Mutations in a minibinder against an ACT domain-containing protein

The target is an ACT domain-containing protein from Deferribacterales.

Target sequence: MKKNYYALTFISEDRPGIVAKVSKILYENNFNIEDSSSTLLRGFFSMILIVSCSEDYKINKIKKKFAPLVKELGMAISVRKIDKLKTLPSGETYVISVYGADKPGIVFKVADFLANNEINIVDLQTKVAGSDEKPVYIMVLEVIIPEDFKNKNWSEELKEIAKNINTDISIRHIETYEL

Starting binder sequence: RNRRLIIRKLFELVEYLEENAKNEEEAERLTAQQKREIEEAGLGFTEKIIKFAFELMYDGMEYVKKFLKEINQ

Here is the predicted structure of the unmutated complex.
Amino acid sequence: MKKNYYALTFISEDRPGIVAKVSKILYENNFNIEDSSSTLLRGFFSMILIVSCSEDYKINKIKKKFAPLVKELGMAISVRKIDKLKTLPSGETYVISVYGADKPGIVFKVADFLANNEINIVDLQTKVAGSDEKPVYIMVLEVIIPEDFKNKNWSEELKEIAKNINTDISIRHIETYEL
Amino acid sequence: RNRRLIIRKLFELVEYLEENAKNEEEAERLTAQQKREIEEAGLGFTEKIIKFAFELMYDGMEYVKKFLKEINQ
Repeated sequence: MKKNYYALTFISEDRPGIVAKVSKILYENNFNIEDSSSTLLRGFFSMILIVSCSEDYKINKIKKKFAPLVKELGMAISVRKIDKLKTLPSGETYVISVYGADKPGIVFKVADFLANNEINIVDLQTKVAGSDEKPVYIMVLEVIIPEDFKNKNWSEELKEIAKNINTDISIRHIETYEL
Repeated sequence: RNRRLIIRKLFELVEYLEENAKNEEEAERLTAQQKREIEEAGLGFTEKIIKFAFELMYDGMEYVKKFLKEINQ
């Protein structure tokens, strides 16, 4: 039996019951939740769902099923049809830590380097610590380096970028994912 | 997930050192105290997870030590 897959995203101010209300609509319309991730940041709730169903819906028809909830909660929703499910490429996992003063562009310059080298960022977390007068910016990234990666000097090149933007950087290999 | 918790512990350490350490020696002492508290908290960490957490904490401590050295000149 053919399954049709969709990616759904939801953003709103946080309040109890959002997941229950979203999942009720999915259940009532015969969607199966294949994968999910949600995060609460500074009072805003966000969630991405991968769902499946036997029906081949147009995107707007799915959006309409959520329209009452969107109006009730002031949500932003997006729906995309997934033509091919993808997995992350296999490879070696590294954790990259970047420290410095709170300067514009640190995230961009590091992320731009990684993108230009086709290095996938799996996770990114940031924190601004210290006083308003003397802030310390911390960024931690998890990346995957493919097994057949051509640029064997990527870590040294990234360290030079960190030096040029006056940040301290550490790059640590994770020998097992299950740590 | 253990990685997210470990990263949160790193952020907490750096913030704690920024607020409470006056010099490099104190940053080392306070970091050692935080490491002991993690071991005593019984968070269900394996030895490999603890070792990884302590490696990240060392990196954060070393940055704060450099910061403290610069402002104390």

Nothing here was measured experimentally; the structures and the effects on binding are all computed predictions.

The first variant is Leu10Ile, in helix 1 of the binder, where the leucine only grazes target Tyr99 and Val140. Computed binding goes down relative to the starting design, which stays the current lead. The variant cannot be placed with confidence, and such light contacts hardly explain the loss. Possibly the beta-branched isoleucine suits the helix less well.

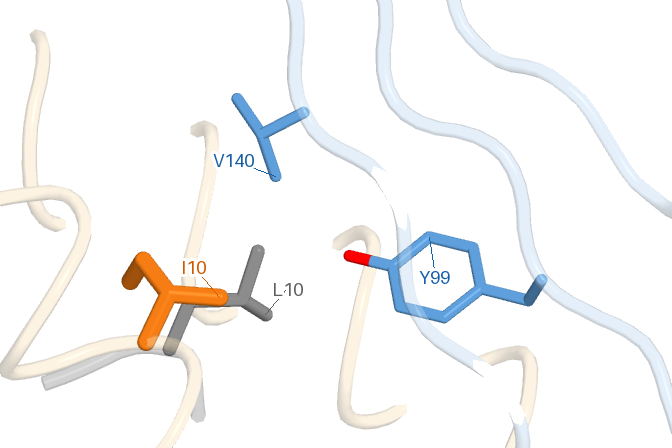
Leu10Ile, with the old side chain in gray, the new one in orange, and target Tyr99 and Val140 in blue. Here and below, any dashes link polar atoms that lie close in one sampled model; the discussion ignores those that don't recur across predictions.

Tyr63Lys, in helix 3, replaces a ring that lies against target Tyr99, Val136 and Asp168. By the model, this variant is far less likely to bind, and no reliable complex emerges. Lysine could in principle pair with Asp168, but a thin, flexible chain probably cannot cover the surface that the ring does.

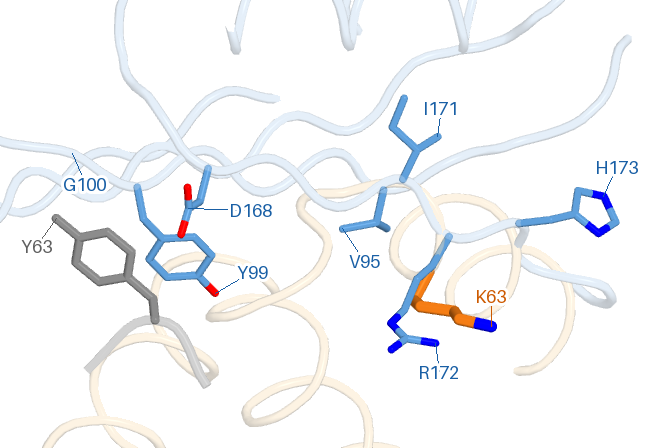
Tyr63Lys overlaid on the starting pose, with target residues including Tyr99, Asp168 and Arg172.

Tyr63Gln puts a neutral amide in place of the same ring, beside target Tyr99, Val136 and Asp168. Computed binding falls steeply, and the binder's position is uncertain. The charge of lysine therefore seems not to be the main problem, since the loss of the aromatic ring is common to both mutations.

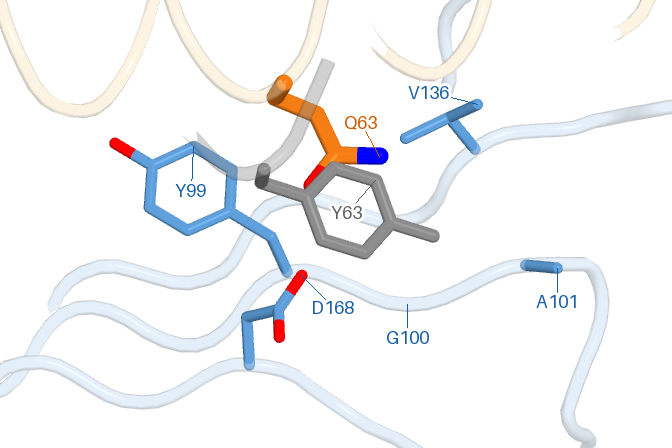
Tyr63Gln with target Tyr99, Val136 and Asp168.

Val14Met lengthens a helix 1 side chain that rests on target Ile138. The model rates this variant less likely to bind. There is no dependable pose to inspect, but the space beside Ile138 may suit a compact residue better than methionine.

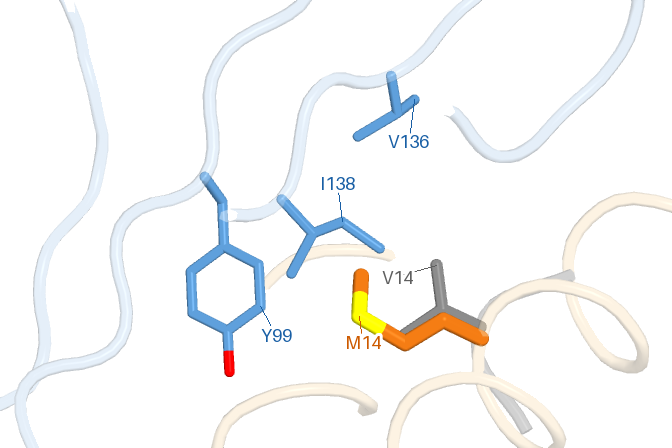
Val14Met with target Tyr99, Val136 and Ile138.

Tyr63Pro exchanges the tyrosine that meets target Tyr99, Val136 and Asp168 for proline. Computed binding drops a long way, with no well-defined complex. Besides removing the aromatic surface, proline lacks the backbone NH needed for helical hydrogen bonding and may distort helix 3.

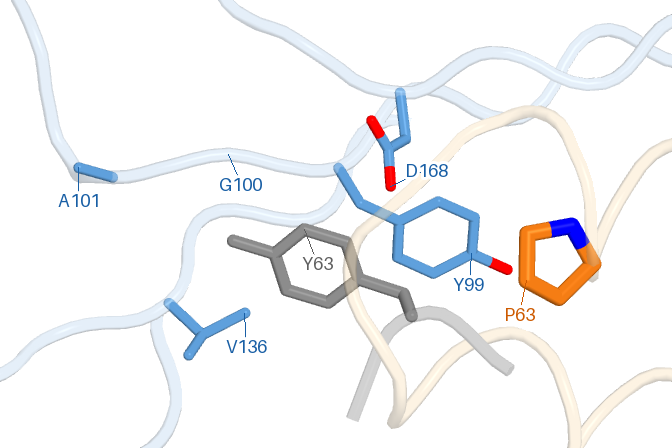
Tyr63Pro overlaid on the starting pose, with target Tyr99, Val136 and Asp168.

Ile7Gln changes a helix 1 residue that sits against target Gln125 and Val140. The variant is much less likely to bind, by the model, and cannot be positioned reliably. A polar amide is costly to bury without hydrogen-bond partners, so it is probably a poor neighbor for Val140.

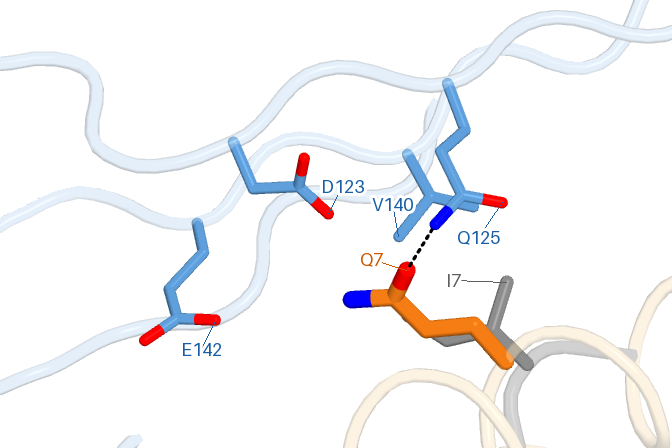
Ile7Gln with target Asp123, Gln125, Val140 and Glu142.

Glu15Trp, also in helix 1, replaces the glutamate that forms a salt bridge with target Lys127. Computed binding goes down sharply, leaving no trustworthy pose. Tryptophan cannot keep the charge pair, and its bulk may also be hard to accommodate.

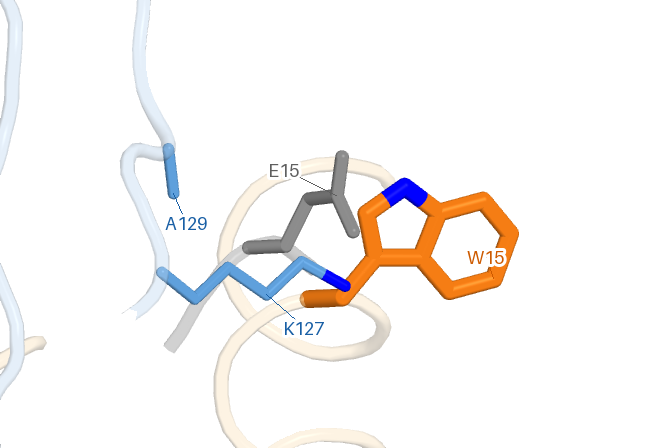
Glu15Trp with target Lys127 and Ala129.

Arg3Met sits near the start of helix 1, where the arginine lies against target Glu142 and Ile174 and forms a salt bridge with the former. Computed binding goes up, and this variant replaces the starting design as the current lead. Met3 settles against target Val95 and Leu179, which suggests that nonpolar packing is worth more here than the charge pair. Helix 3 adjusts too: the backbone of binder Gly60 gains a hydrogen bond to target Tyr99, and binder Phe67 reaches target Val136. Meanwhile binder Ile49 and Asp59 lose their packing against target Leu179 and Ser170, respectively.

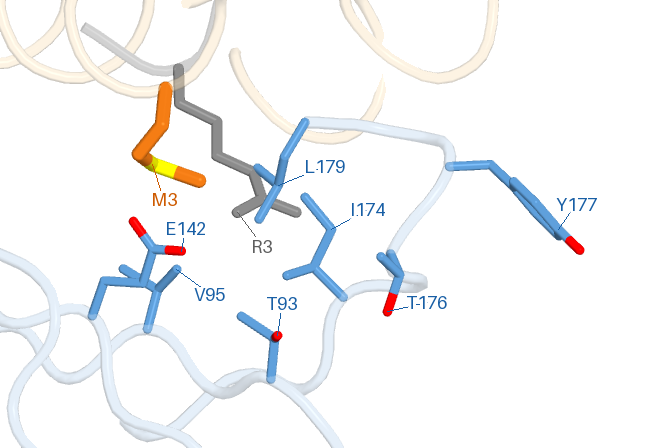
Arg3Met with target Val95, Glu142, Ile174 and Leu179.

Tyr63Leu + Phe67Gly changes two aromatic residues of helix 3. In the current lead, Tyr63 touches target Tyr99, Gly100, Val136 and Asp168, while Phe67 touches target Lys134 and Val136. The model finds the pair far less likely to bind and gives no firm placement. The result fits the earlier losses at position 63, but glycine also removes a ring and tends to loosen helices, so the blame cannot be divided.

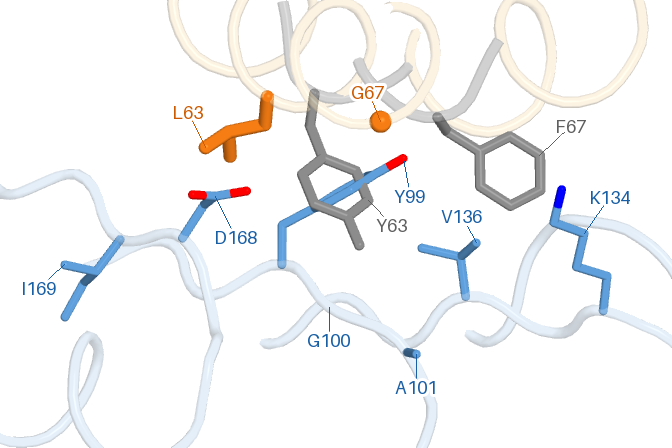
Tyr63Leu + Phe67Gly with target Tyr99, Lys134, Val136 and Asp168.

Ile7Val + Leu10Lys alters the isoleucine resting on target Gln125 and Val140 and the leucine that brushes target Tyr99 and Val140. There is a large fall in computed binding, and the bound arrangement is uncertain. Valine may leave a gap, or lysine may bring a charge into nonpolar surroundings; this variant does not separate the two.

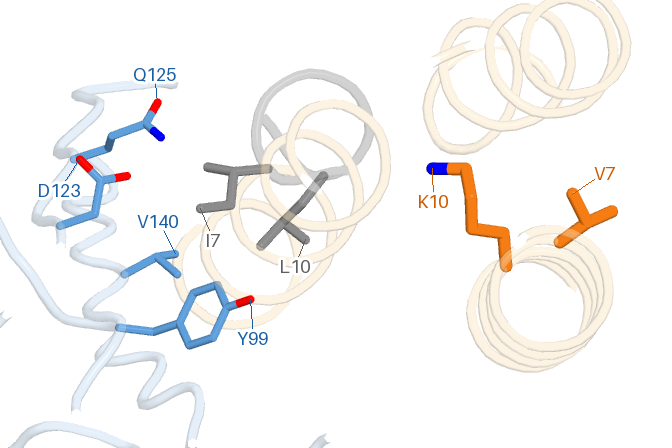
Ile7Val + Leu10Lys overlaid on the current lead's pose, with target Tyr99, Gln125 and Val140.

Glu18Asp + Leu56Ile involves helix 1, where Glu18 contacts target Gly130, and helix 3, where Leu56 contacts target Val95. Computed binding declines. Asp18 hydrogen-bonds to the Gly130 backbone, Ile56 keeps the contact with Val95, and binder Asp59 regains its packing against target Ser170, so the contacts do not explain the loss. Both new residues are weaker helix formers than the old ones, which may contribute.

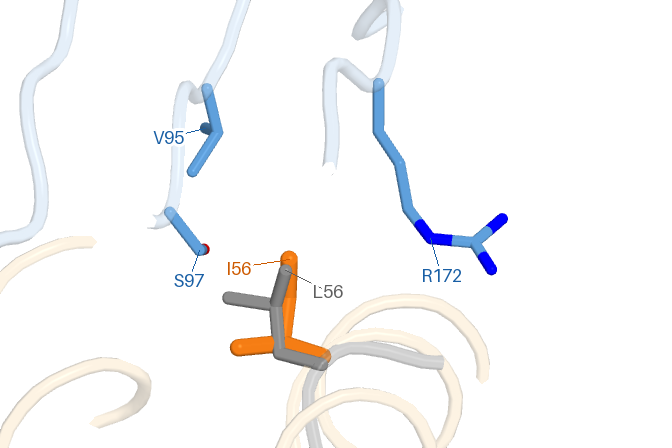
Leu56Ile with target Val95, Ser97 and Arg172.

Ile49Glu changes a helix 3 residue that touches target Glu178 in the current lead. This variant is more likely to bind, by the model, and the mutation is carried forward with Arg3Met. Glu49 lies against target Tyr177, while binder Leu56 loses contact with target Val95. No new salt bridge appears, and the contacts give no clear reason for the gain. Perhaps the position is exposed enough to prefer a polar side chain.

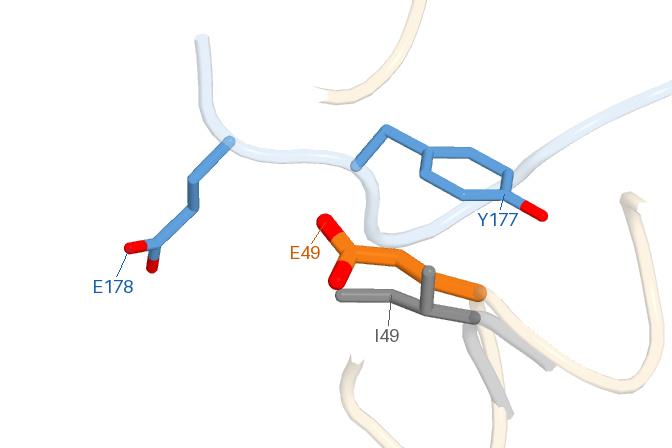
Ile49Glu with target Tyr177 and Glu178.

Asp59Arg reverses the charge of a helix 3 residue that hydrogen-bonds to target Ser170 and forms a salt bridge with target Arg172. Computed binding goes far down, and the model cannot settle on a complex. The likely cause is that a longer, positive side chain now faces Arg172, turning attraction into repulsion.

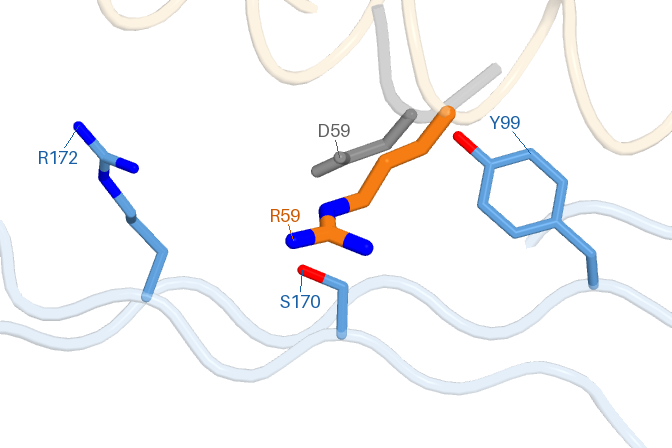
Asp59Arg with target Tyr99, Ser170 and Arg172.

Lys66Phe replaces the helix 3 lysine that pairs with target Asp168. By the model, binding becomes much less likely. Phe66 finds no lasting contact with the target, binder Ile7 slips off target Gln125, and the hydrogen bond from binder Gly60 to target Tyr99 disappears. The salt bridge may thus help to seat both helices.

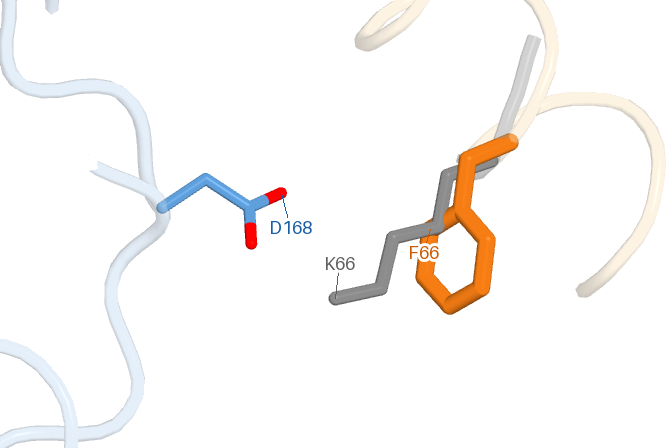
Lys66Phe with target Asp168.

Arg1Ser + Glu55Ala changes the binder's N-terminal residue, which has no persistent target contact, and a helix 3 glutamate that lies along target Arg172 and forms a salt bridge with it. Computed binding rises, and both mutations join the current lead. Ser1 likewise makes no stable contact, while Ala55 fits against target Arg172 and Tyr177. Binder Lys48 gains packing and a salt bridge with target Glu178, and binder Phe52 reaches target Leu179. The small, helix-favoring alanine may let the target's C-terminal stretch come closer, although neither mutation is tested alone.

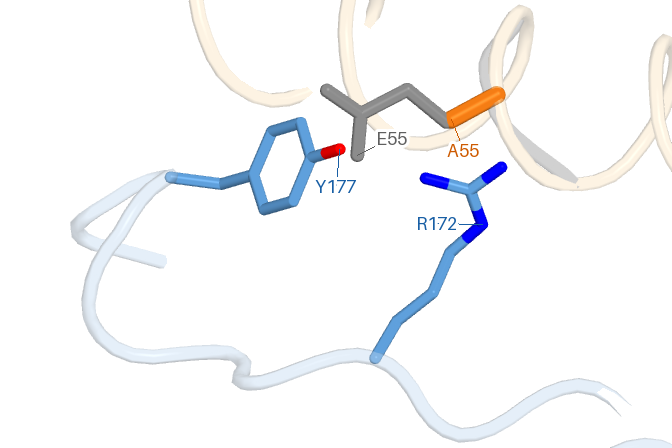
Glu55Ala with target Arg172 and Tyr177.

Glu18Leu replaces a helix 1 glutamate that now touches target Gly130 and Val136. The model makes this variant more likely to bind, and it becomes the current lead. Leu18 covers target Ala129 as well as Gly130 and Val136. Packing also appears between binder Glu15 and target Lys127, binder Phe67 and target Val136, and binder Ile71 and target Lys134. The largely nonpolar patch probably suits leucine better than a carboxylate, which is consistent with the lack of any gain in the variant carrying Asp18.

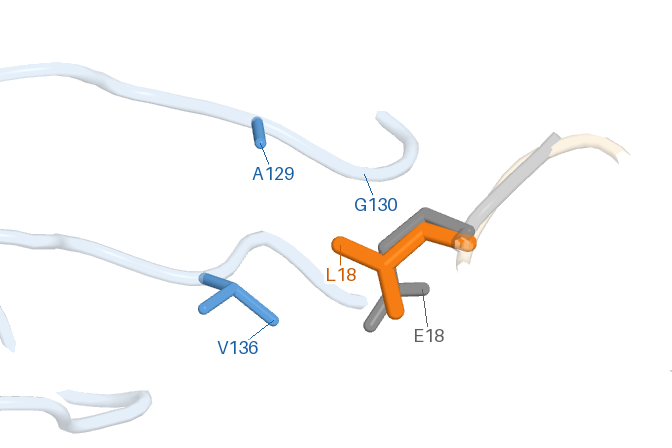
Glu18Leu with target Ala129, Gly130 and Val136.

The best design of the series is Arg1Ser + Arg3Met + Glu18Leu + Ile49Glu + Glu55Ala. Its computed binding is far above that of the starting design, and its interface is predicted with confidence.

Final binder sequence: SNMRLIIRKLFELVEYLLENAKNEEEAERLTAQQKREIEEAGLGFTEKEIKFAFALMYDGMEYVKKFLKEINQ

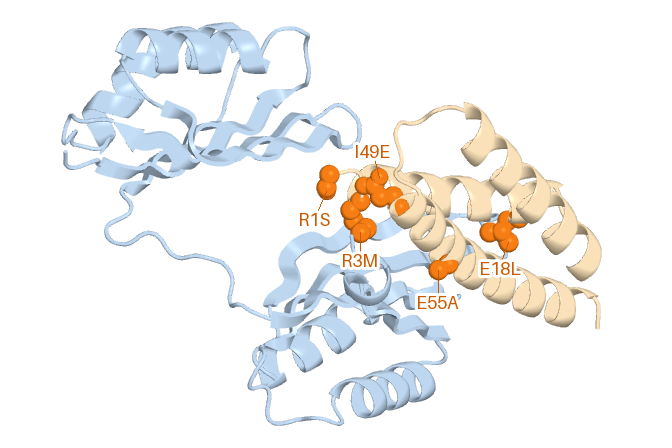
The whole final complex, with the target in pale blue, the binder in pale orange, and side chains that differ from the start as orange spheres.

The predictions favor a binder that lays nonpolar side chains from helices 1 and 3 across the target's strands. On helix 1 this means methionine at position 3 against target Val95 and Ile174, isoleucine at 7 against Gln125 and Val140, a compact valine at 14 against Ile138, and leucine at 18 against Ala129, Gly130 and Val136. Leucine is also preferred at 10. On helix 3, the clearest preference is for tyrosine at 63, against target Tyr99, Val136 and Asp168. Glutamate is favored over isoleucine at 49, and a small residue appears to suit 55. Binder Phe11, Phe52 and Phe67 add aromatic packing, though none is mutated on its own.

Around that surface, the predictions favor keeping binder Glu15, Asp59 and Lys66 paired with target Lys127, Arg172 and Asp168, respectively, whereas the salt bridges at binder positions 3 and 55 can be given up. They disfavor removing the ring at 63, putting a polar residue at 7, lengthening the side chain at 14, reversing the charge at 59, and trading the charges at 15 or 66 for aromatic rings.